User: Which surface does this antibody Fv cover on the HTH HARE-type domain-containing protein from Planctomycetota?

Target: MQRELDRRLSQVDELVAERESLLARLEELDSQIAAAGGPAGPGRPRKVSGRRTRSAGRARGTGVGRKRPKNSMSLAEAMQKLLRNKTMSVTEIASAVQKAGYRTNAENFRTIVNQTLIKDDRFKKVARGQYTAA

Starting binder: VH: QVQLVQSGAEVKKPGASVKVSCKAFGYNFTDKFIHWVRQAPGQGLEWVGWIYPGSGETKYAQKFQGRVTMTRDTSISTAYMELSRLRSDDTAVYYCARRNKAGIYEMFGVWGQGTMVTVSS VL: DIQMTQSPSSVSASVGDRVTIACRASQDISKNLNWYQQRPGKAPQLLIYAASTLQSGVPSRFSGSGSGTDFTLTINSLQPEDFATYYCQQDWSPVITFGGGTKLEIK

Here is the predicted structure of the unmutated complex.
Amino acid sequence: MQRELDRRLSQVDELVAERESLLARLEELDSQIAAAGGPAGPGRPRKVSGRRTRSAGRARGTGVGRKRPKNSMSLAEAMQKLLRNKTMSVTEIASAVQKAGYRTNAENFRTIVNQTLIKDDRFKKVARGQYTAA
Amino acid sequence: QVQLVQSGAEVKKPGASVKVSCKAFGYNFTDKFIHWVRQAPGQGLEWVGWIYPGSGETKYAQKFQGRVTMTRDTSISTAYMELSRLRSDDTAVYYCARRNKAGIYEMFGVWGQGTMVTVSS
Amino acid sequence: DIQMTQSPSSVSASVGDRVTIACRASQDISKNLNWYQQRPGKAPQLLIYAASTLQSGVPSRFSGSGSGTDFTLTINSLQPEDFATYYCQQDWSPVITFGGGTKLEIK
């Protein structure tokens, strides 16, 4: 059922957000240990989506894989406009931003939206699975 | 190093306006929110509002709505807070602070030194 | 708005003591709670974020705990430089609120 799928995706989103917080904590602990003369830790794991997305290049607009559609504003800008004075879930944002005209051919667009929400300063979690522009 | 440097102390009469500046160093000014927080003598911390320098968008605490205006000049990496129709109970130290984000958590990791604003007859 | 209530409003303790400061939120704020130290005449400084995560450079004698509505800041083995006022602050709501502060005085 659609409600069960939405619940599972919301749970994954929450786990990803908590994982990013723990990775930030791990990086801080590694820095403190190094400052005290301790051994280097294993470091932060590479992001699977980031590695897959950037496997062939680091330059903007490299053509490895599929070409990116042109947009008049960045994803973060489009999401910020959408979320002005509104609260939405990751699934709702991914649908609504495309309905508002943001073009993408990414297979993992919902994941890209989630990563943008937890990394970009402009967004704030305000309840379980609910985000707004801050 | 990341730093916020504020303008100097101000003495104002009731009914006047004050504009406090906050110059940012050591990071991309347009990428991080600037919040304003005030502290009356011997009292706690009170949130005034924020500006996002990248867009100029603002949000104000309800108490200050209609009396506060936050602006920025991205060419000199400077945020401003202007408070109008000053009253004696607006006497406070005014801080700017940069909001940092770690995943879903947000905190004020960098503070300006504060600007004393005194409102007296 | 989310009301943040700190207790006690002040505490007097000796060097070497263990001090605990409480902060209560008027609603569930998960772990979205920060602690600041403000020394006399200085700007506040971040001590702890996400209820229990120490900011870089903060001594390990500081610790935070709690989730939901009830939070504590603990200072183990109080030092003379810990004389300050401590504030909690929630980052759950877009509207930011602080606790009223707890002044720590050294006997």
């Amino acid at each position: 059922m659609q409600r069960e799928l939405d619940r599972r995706l919301s749970q994954v989103d929450e786990l990803v957000a908590e994982r990013e917080s723990l990775l930030a904590r791990l990086e801080e602990l590694d820095s403190q240990i190094a400052a005290a003369g301790g051994p280097a830790g294993p470091g932060r794991p590479r992001k699977v989506s980031g590695r897959r997305t950037r496997s062939a290049g680091r330059a903007r607009g490299t053509g490895v894989g599929r070409k990116r559609p042109k947009n008049s504003m960045s994803l973060a800008e489009a999401m910020q406009k959408l979320l002005r004075n509104k609260t939405m879930s990751v699934t709702e944002i991914a649908s609504a931003v495309q309905k508002a005209g943001y073009r993408t051919n990414a297979e993992n667009f919902r994941t890209i939206v989630n990563q943008t929400l937890i990394k970009d300063d402009r967004f704030k979690k305000v309840a379980r699975g609910q985000y707004t522009a801050a | 190093q990341v730093q916020l440097v504020q303008s100097g102390a101000e003495v104002k009469k009731p009914g006047a306006s004050v504009k406090v500046s906050c110059k940012a160093f050591g990071y991309n000014f347009t990428d991080k929110f600037i919040h304003w927080v005030r502290q009356a003598p011997g009292q706690g911390l009170e949130w005034v509002g924020w500006i996002y320098p990248g867009s100029g968008e603002t949000k104000y605490a309800q108490k200050f709505q209609g009396r506060v205006t936050m602006t920025r000049d991205t060419s000199i990496s400077t945020a401003y807070m202007e408070l109008s129709r000053l009253r004696s109970d607006d006497t406070a130290v005014y801080y700017c602070a940069r909001r940092n984000k770690a995943g879903i958590y947000e905190m004020f990791g960098v503070w300006g030194q504060g600007t004393m604003v005194t409102v007296s007859s | 708005d989310i009301q943040m209530t700190q207790s006690p409003s002040s505490v007097s303790a000796s060097v070497g003591d263990r001090v605990t400061i409480a902060c209560r939120a008027s609603q569930d704020i998960s772990k979205n709670l920060n602690w600041y130290q403000q020394r006399p005449g200085k700007a506040p400084q971040l001590l702890i974020y996400a209820a229990s995560t120490l900011q870089s450079g903060v001594p390990s004698r500081f610790s935070g705990s709690g989730s939901g509505t009830d939070f504590t800041l603990t200072i183990n083995s109080l030092q003379p430089e810990d004389f300050a006022t401590y504030y909690c602050q929630q980052d759950w709501s877009p509207v930011i609120t602080f606790g009223g502060g707890t002044k720590l005085e050294i006997k």

Expert: It covers one face of the N-terminal helix, plus a loop and strands near the C-terminus. Structures here are computed rather than measured, as is every verdict on whether a change strengthens, weakens or preserves binding.

H: and L: mark the binder's heavy and light chains, target residues have no prefix, and numbering is sequential along each chain. Each mutant is compared with the template, the best design so far.

User: Weaker or stronger: the binder with L:Asp91→Met?

Expert: Much stronger, by prediction, so it becomes the template. Both residues hydrogen-bond to Lys124 through the CDR-L3 backbone, so that contact doesn't explain the gain. Elsewhere, H:Ile104 meets Ile118, H:Tyr105 rests against Glu18 and the L:Trp92 backbone bonds to Lys124, while L:Pro94 leaves Lys124 and Val126.

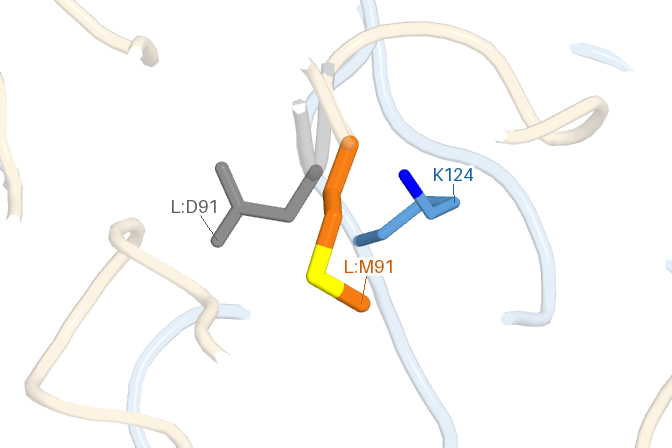
L:Asp91→Met beside Lys124, with the old side chain gray, the new one orange and target residues blue. In every panel, a dashed line is a polar contact in that particular model; some don't hold up in repeat predictions, and the text doesn't count them.

User: Does H:Arg99→Glu with H:Ala102→Thr do anything to binding at all?

Expert: Yes, it greatly weakens predicted binding. In the template's CDR-H3, H:Arg99 forms a salt bridge with Asp121 and bonds to its backbone, while H:Ala102 grazes Ser21 and Ala24. The mutant cannot be placed reliably. Glutamate may repel Asp121, but the two changes aren't separated.

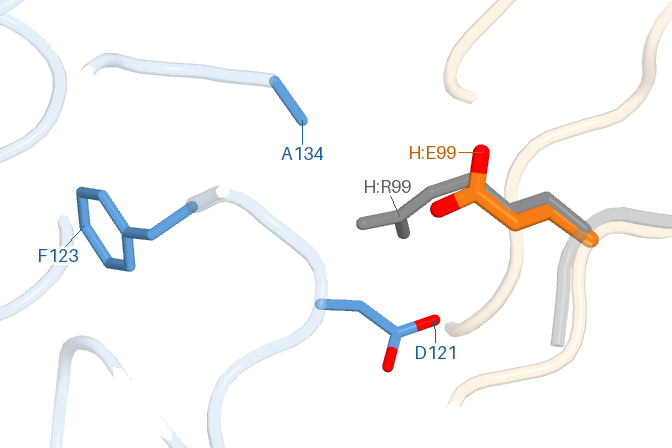
H:Arg99→Glu laid onto the template's pose, with Asp121, Phe123 and Ala134.

User: What is the impact of L:Tyr49→Phe with L:Thr53→Ile?

Expert: Computed binding strength falls sharply. Framework residue L:Tyr49 skims Arg25 and Glu28, and L:Thr53 in CDR-L2 lies against Arg25. In the mutant the binder shifts: phenylalanine meets Ser21, isoleucine meets Glu14 and Glu18, and H:Lys101 loses its bonds to the Leu117 and Ile118 backbones. Neither change can be blamed alone.

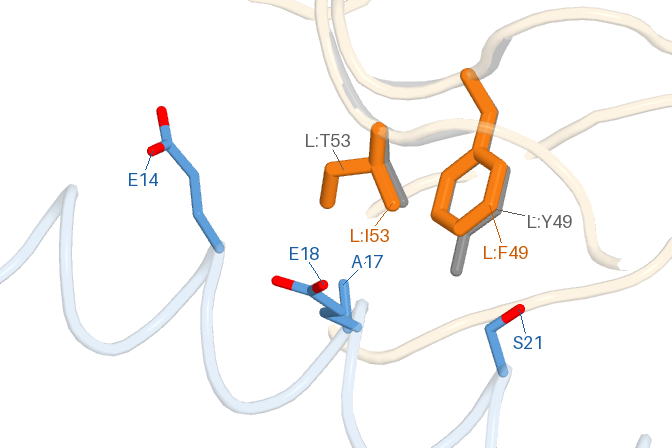
L:Tyr49→Phe and L:Thr53→Ile near Glu14, Ala17, Glu18 and Ser21, with the old binder laid onto the new pose.

User: Is the binder weaker or stronger with L:Trp92→Tyr?

Expert: Weaker, in the prediction. This CDR-L3 tryptophan covers Val126 and Ala127. Tyrosine keeps the bonds to Lys124 and Val126 but trades packing against Ala127 for a hydrogen bond to its backbone. H:Ile104 also leaves Ile118 and L:Ser56 loses its bond to Gln32, which may contribute.

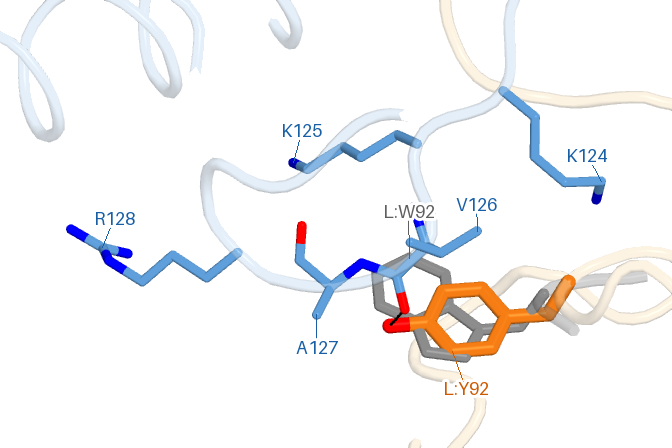
L:Trp92→Tyr beside the stretch from Lys124 to Arg128.

User: Does H:Arg99→Ile affect binding at all?

Expert: Yes, modelled binding is far weaker. Isoleucine only brushes Asp121, having neither the charge for arginine's salt bridge nor a side-chain donor for its hydrogen bond.

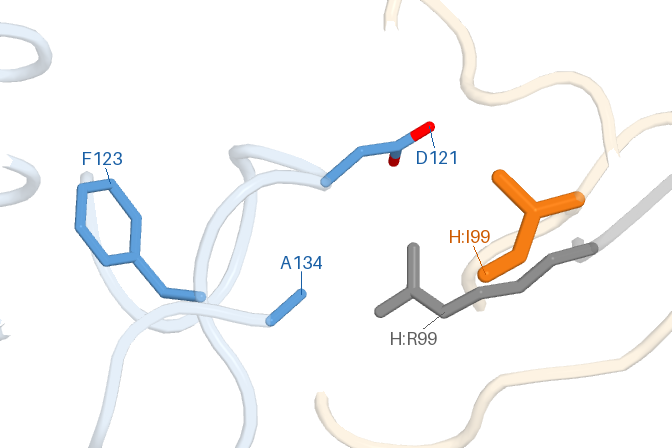
H:Arg99→Ile with Asp121, Phe123 and Ala134.

User: Identify the impact of H:Ala102→Ile on binding strength.

Expert: Predicted strength increases, and this mutant becomes the template. Where alanine hardly reaches Ser21 and Ala24, isoleucine settles against Ala24 and Arg25. The larger hydrophobic side chain probably fills space along the helix, outweighing the lost bond between the L:Trp92 backbone and Lys124.

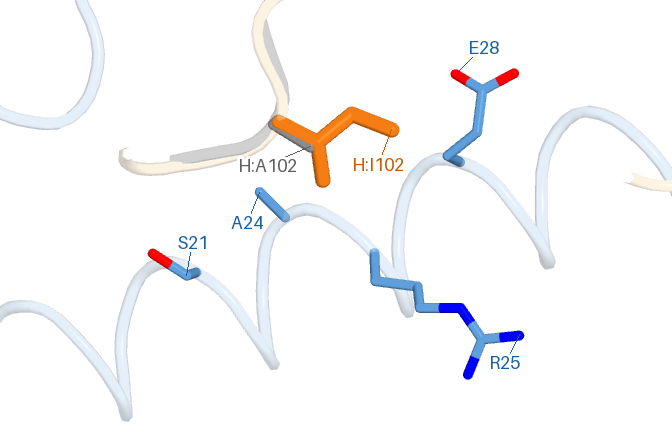
H:Ala102→Ile with Ser21, Ala24, Arg25 and Glu28.

User: Weaker or stronger: H:Ile104→Asp together with L:Met91→Asp?

Expert: Far weaker, as computed. H:Ile104 in CDR-H3 lies against Ile118 and Lys125, and its backbone bonds to Ser21. Aspartate gains a salt bridge with Lys125 but gives up Ile118 and Ser21. L:Asp91 keeps the Lys124 bond yet undoes an earlier favorable change, so the loss cannot be assigned to H:Asp104 alone.

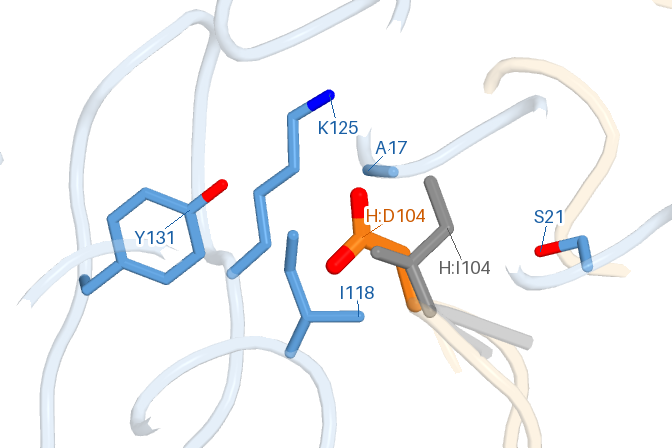
H:Ile104→Asp among Ala17, Ser21, Ile118, Lys125 and Tyr131.

User: Does H:Arg99→Ile do anything now that the template carries H:Ile102?

Expert: Yes, it is expected to weaken binding here too. Arginine bonds to the Asp121 backbone, whereas isoleucine makes no lasting contact with the target.

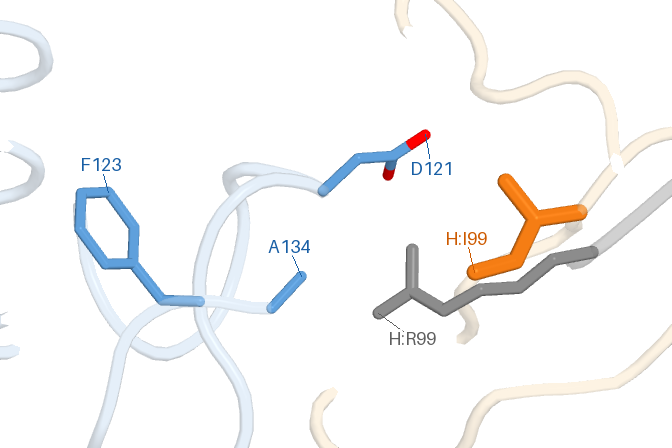
H:Arg99→Ile near Asp121, Phe123 and Ala134.

User: How does H:Asp31→Ser affect binding strength?

Expert: Predicted strength is essentially unaffected, so the template stays. Either residue at this CDR-H1 position only grazes Asp121. Elsewhere, H:Arg99 gains a bond to the Phe123 backbone while H:Trp50 loses touch with Ala134.

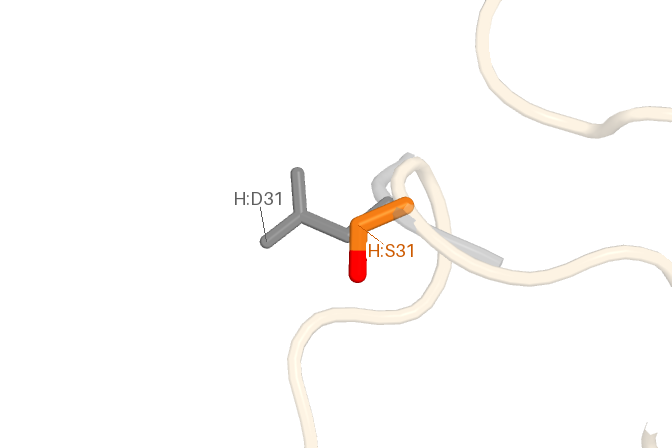
H:Asp31→Ser, with no target residue close enough to draw.

User: Weaker or stronger with L:Pro94→Gln?

Expert: Neither, by prediction, and proline stays. In this template's CDR-L3 it leans on Lys124, while glutamine instead bonds to the Ala133 backbone, apparently an even trade.

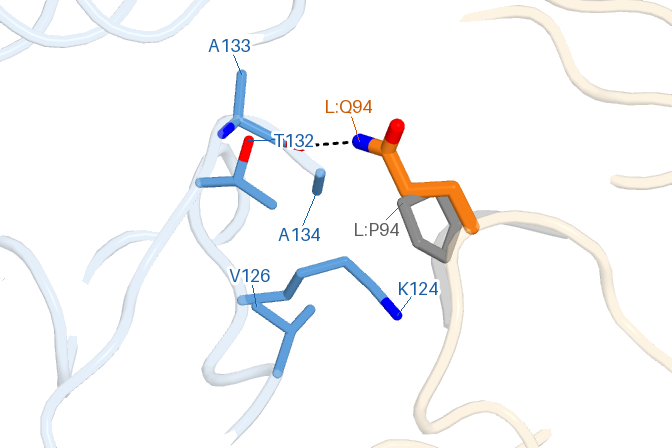
L:Pro94→Gln with Lys124, Val126, Thr132, Ala133 and Ala134.

User: Does H:Arg99→Lys do anything to binding?

Expert: Not really, it's modelled as neutral, and arginine stays. Lysine is also long and positive, and it preserves the hydrogen bond to the Asp121 backbone.

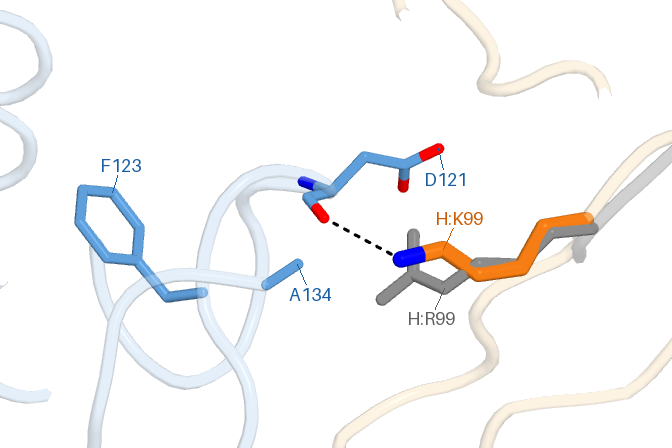
H:Arg99→Lys with Asp121, Phe123 and Ala134.

User: Identify the impact of H:Arg99→Ser.

Expert: Computed binding strength drops steeply. No dependable pose emerges, so the new contacts are unknown. Serine is uncharged and presumably too short to reach Asp121 as arginine and lysine do.

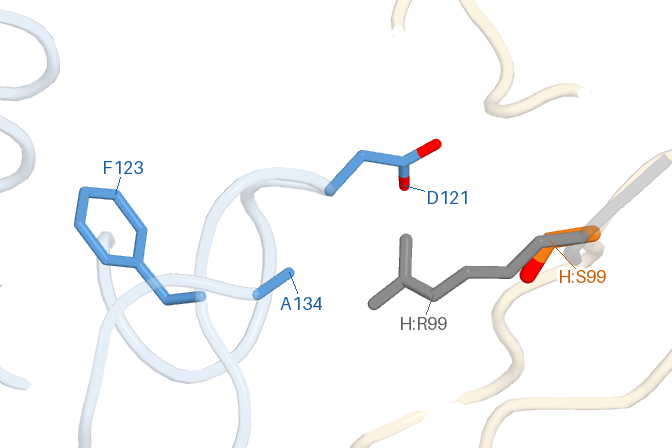
H:Arg99→Ser laid onto the template's pose, with Asp121, Phe123 and Ala134.

User: Weaker or stronger: the binder with H:Asp31→Ser and L:Trp92→Tyr?

Expert: Stronger, in the prediction, and both enter the template. H:Ser31 still only skims Asp121. Like tryptophan, tyrosine covers Lys125, Val126 and Ala127, but it bonds to the backbone of Ala127 instead of Val126. H:Arg99 adds a bond to the Phe123 backbone, and H:Ile104 reaches Ala17.

Serine alone is predicted to be neutral, and tyrosine alone unfavorable on the template lacking H:Ile102. The benefit therefore seems to depend on context, and neither change earns sole credit.

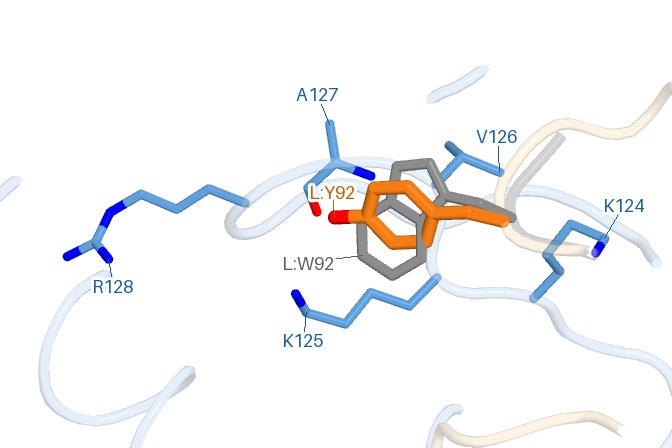
L:Trp92→Tyr alongside Lys124, Lys125, Val126, Ala127 and Arg128.

User: Does H:Gly103→Asn make any difference?

Expert: Yes, it weakens modelled binding severely. This CDR-H3 glycine sits lightly by Ser21, Ala24 and Ile118. Asparagine presses against Ala17 and Ser21 and bonds to the Ala17 backbone, but H:Ile102 leaves Ala24, and the bonds from H:Arg99 to Phe123 and H:Lys101 to Ile118 disappear. The added side chain probably displaces the loop.

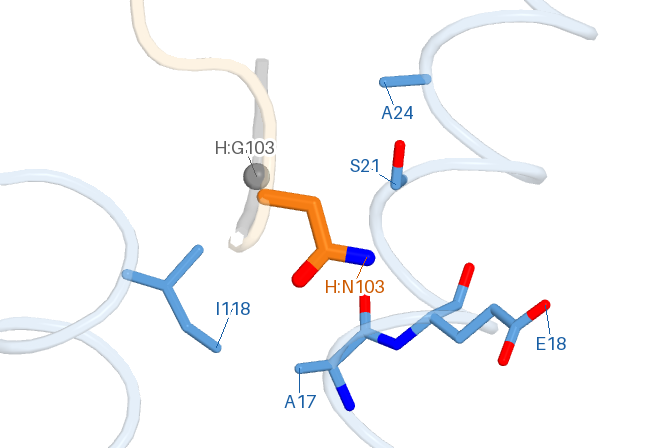
H:Gly103→Asn among Ala17, Glu18, Ser21, Ala24 and Ile118.

User: What impact does L:Ser56→Lys have?

Expert: Expected binding strength is about the same, so serine stays. Its hydrogen bond from CDR-L2 to Gln32 gives way to lysine resting against that residue, suggesting that either contact serves.

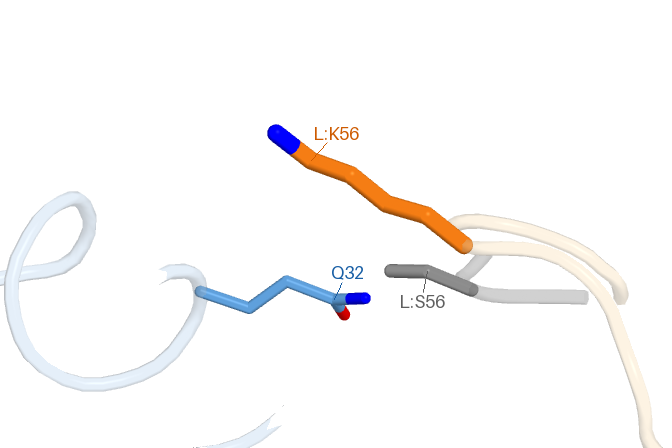
L:Ser56→Lys beside Gln32.

User: Weaker or stronger: L:Thr53→Arg with L:Ser93→Ala?

Expert: Much weaker, by prediction. In the template, L:Thr53 contacts Arg25 and L:Ser93 in CDR-L3 brushes Lys124, but the mutant's placement is uncertain. Repulsion between the new arginine and Arg25 is plausible, though neither change is isolated.

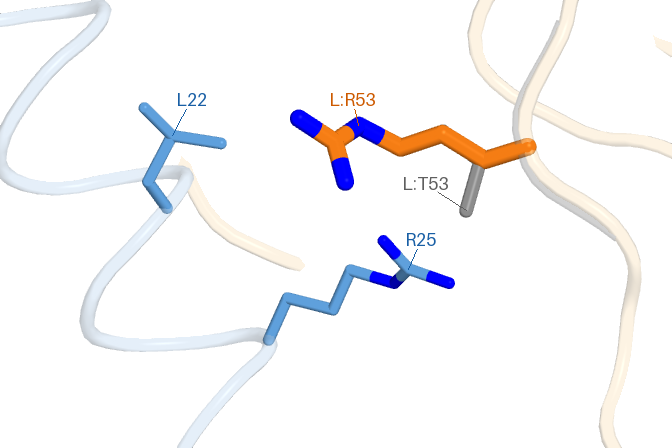
L:Thr53→Arg laid onto the template's pose, with Leu22 and Arg25.

User: Which design ranks best overall?

Expert: The one carrying H:Asp31→Ser, H:Ala102→Ile, L:Asp91→Met and L:Trp92→Tyr, predicted to bind far better than the start.

Its sequence: VH: QVQLVQSGAEVKKPGASVKVSCKAFGYNFTSKFIHWVRQAPGQGLEWVGWIYPGSGETKYAQKFQGRVTMTRDTSISTAYMELSRLRSDDTAVYYCARRNKIGIYEMFGVWGQGTMVTVSS VL: DIQMTQSPSSVSASVGDRVTIACRASQDISKNLNWYQQRPGKAPQLLIYAASTLQSGVPSRFSGSGSGTDFTLTINSLQPEDFATYYCQQMYSPVITFGGGTKLEIK

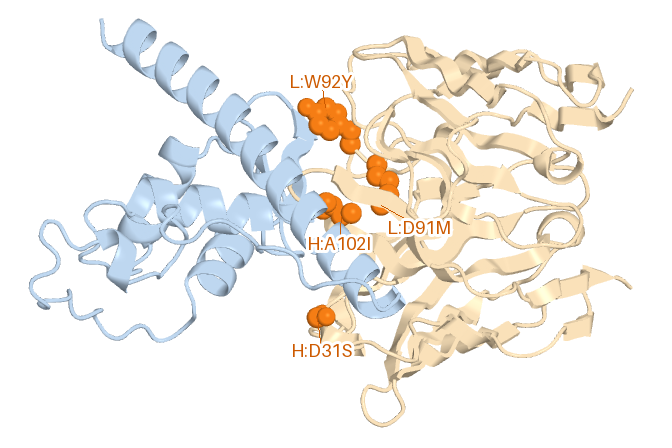
The whole final complex, with the target pale blue, the binder pale orange and side chains that differ from the start as orange spheres.

User: What does this target want from a binder?

Expert: The predictions favor a CDR-H3 that bridges the helix and the C-terminal region. That means a long, positive arginine or lysine at H:99 for Asp121, hydrophobic isoleucine at H:102 against Ala24 and Arg25, and glycine at H:103. Around them, H:Lys101 bonds to the target backbone, H:Ile104 lies against Ile118 and Lys125, H:Tyr105 bonds to Glu18 and H:Glu106 pairs with Lys124.

In the light chain they favor methionine over aspartate at L:91 and keep an aromatic ring at L:92 over Val126 and Ala127, with tyrosine coming out ahead only alongside H:Ser31 and H:Ile102. H:31, L:56 and L:94 tolerate the alternatives tried.

They argue against isoleucine or serine at H:99 and asparagine at H:103. Acidic residues at H:99 or H:104 and bulkier replacements for L:Thr53 also look risky, though that evidence comes only from paired changes.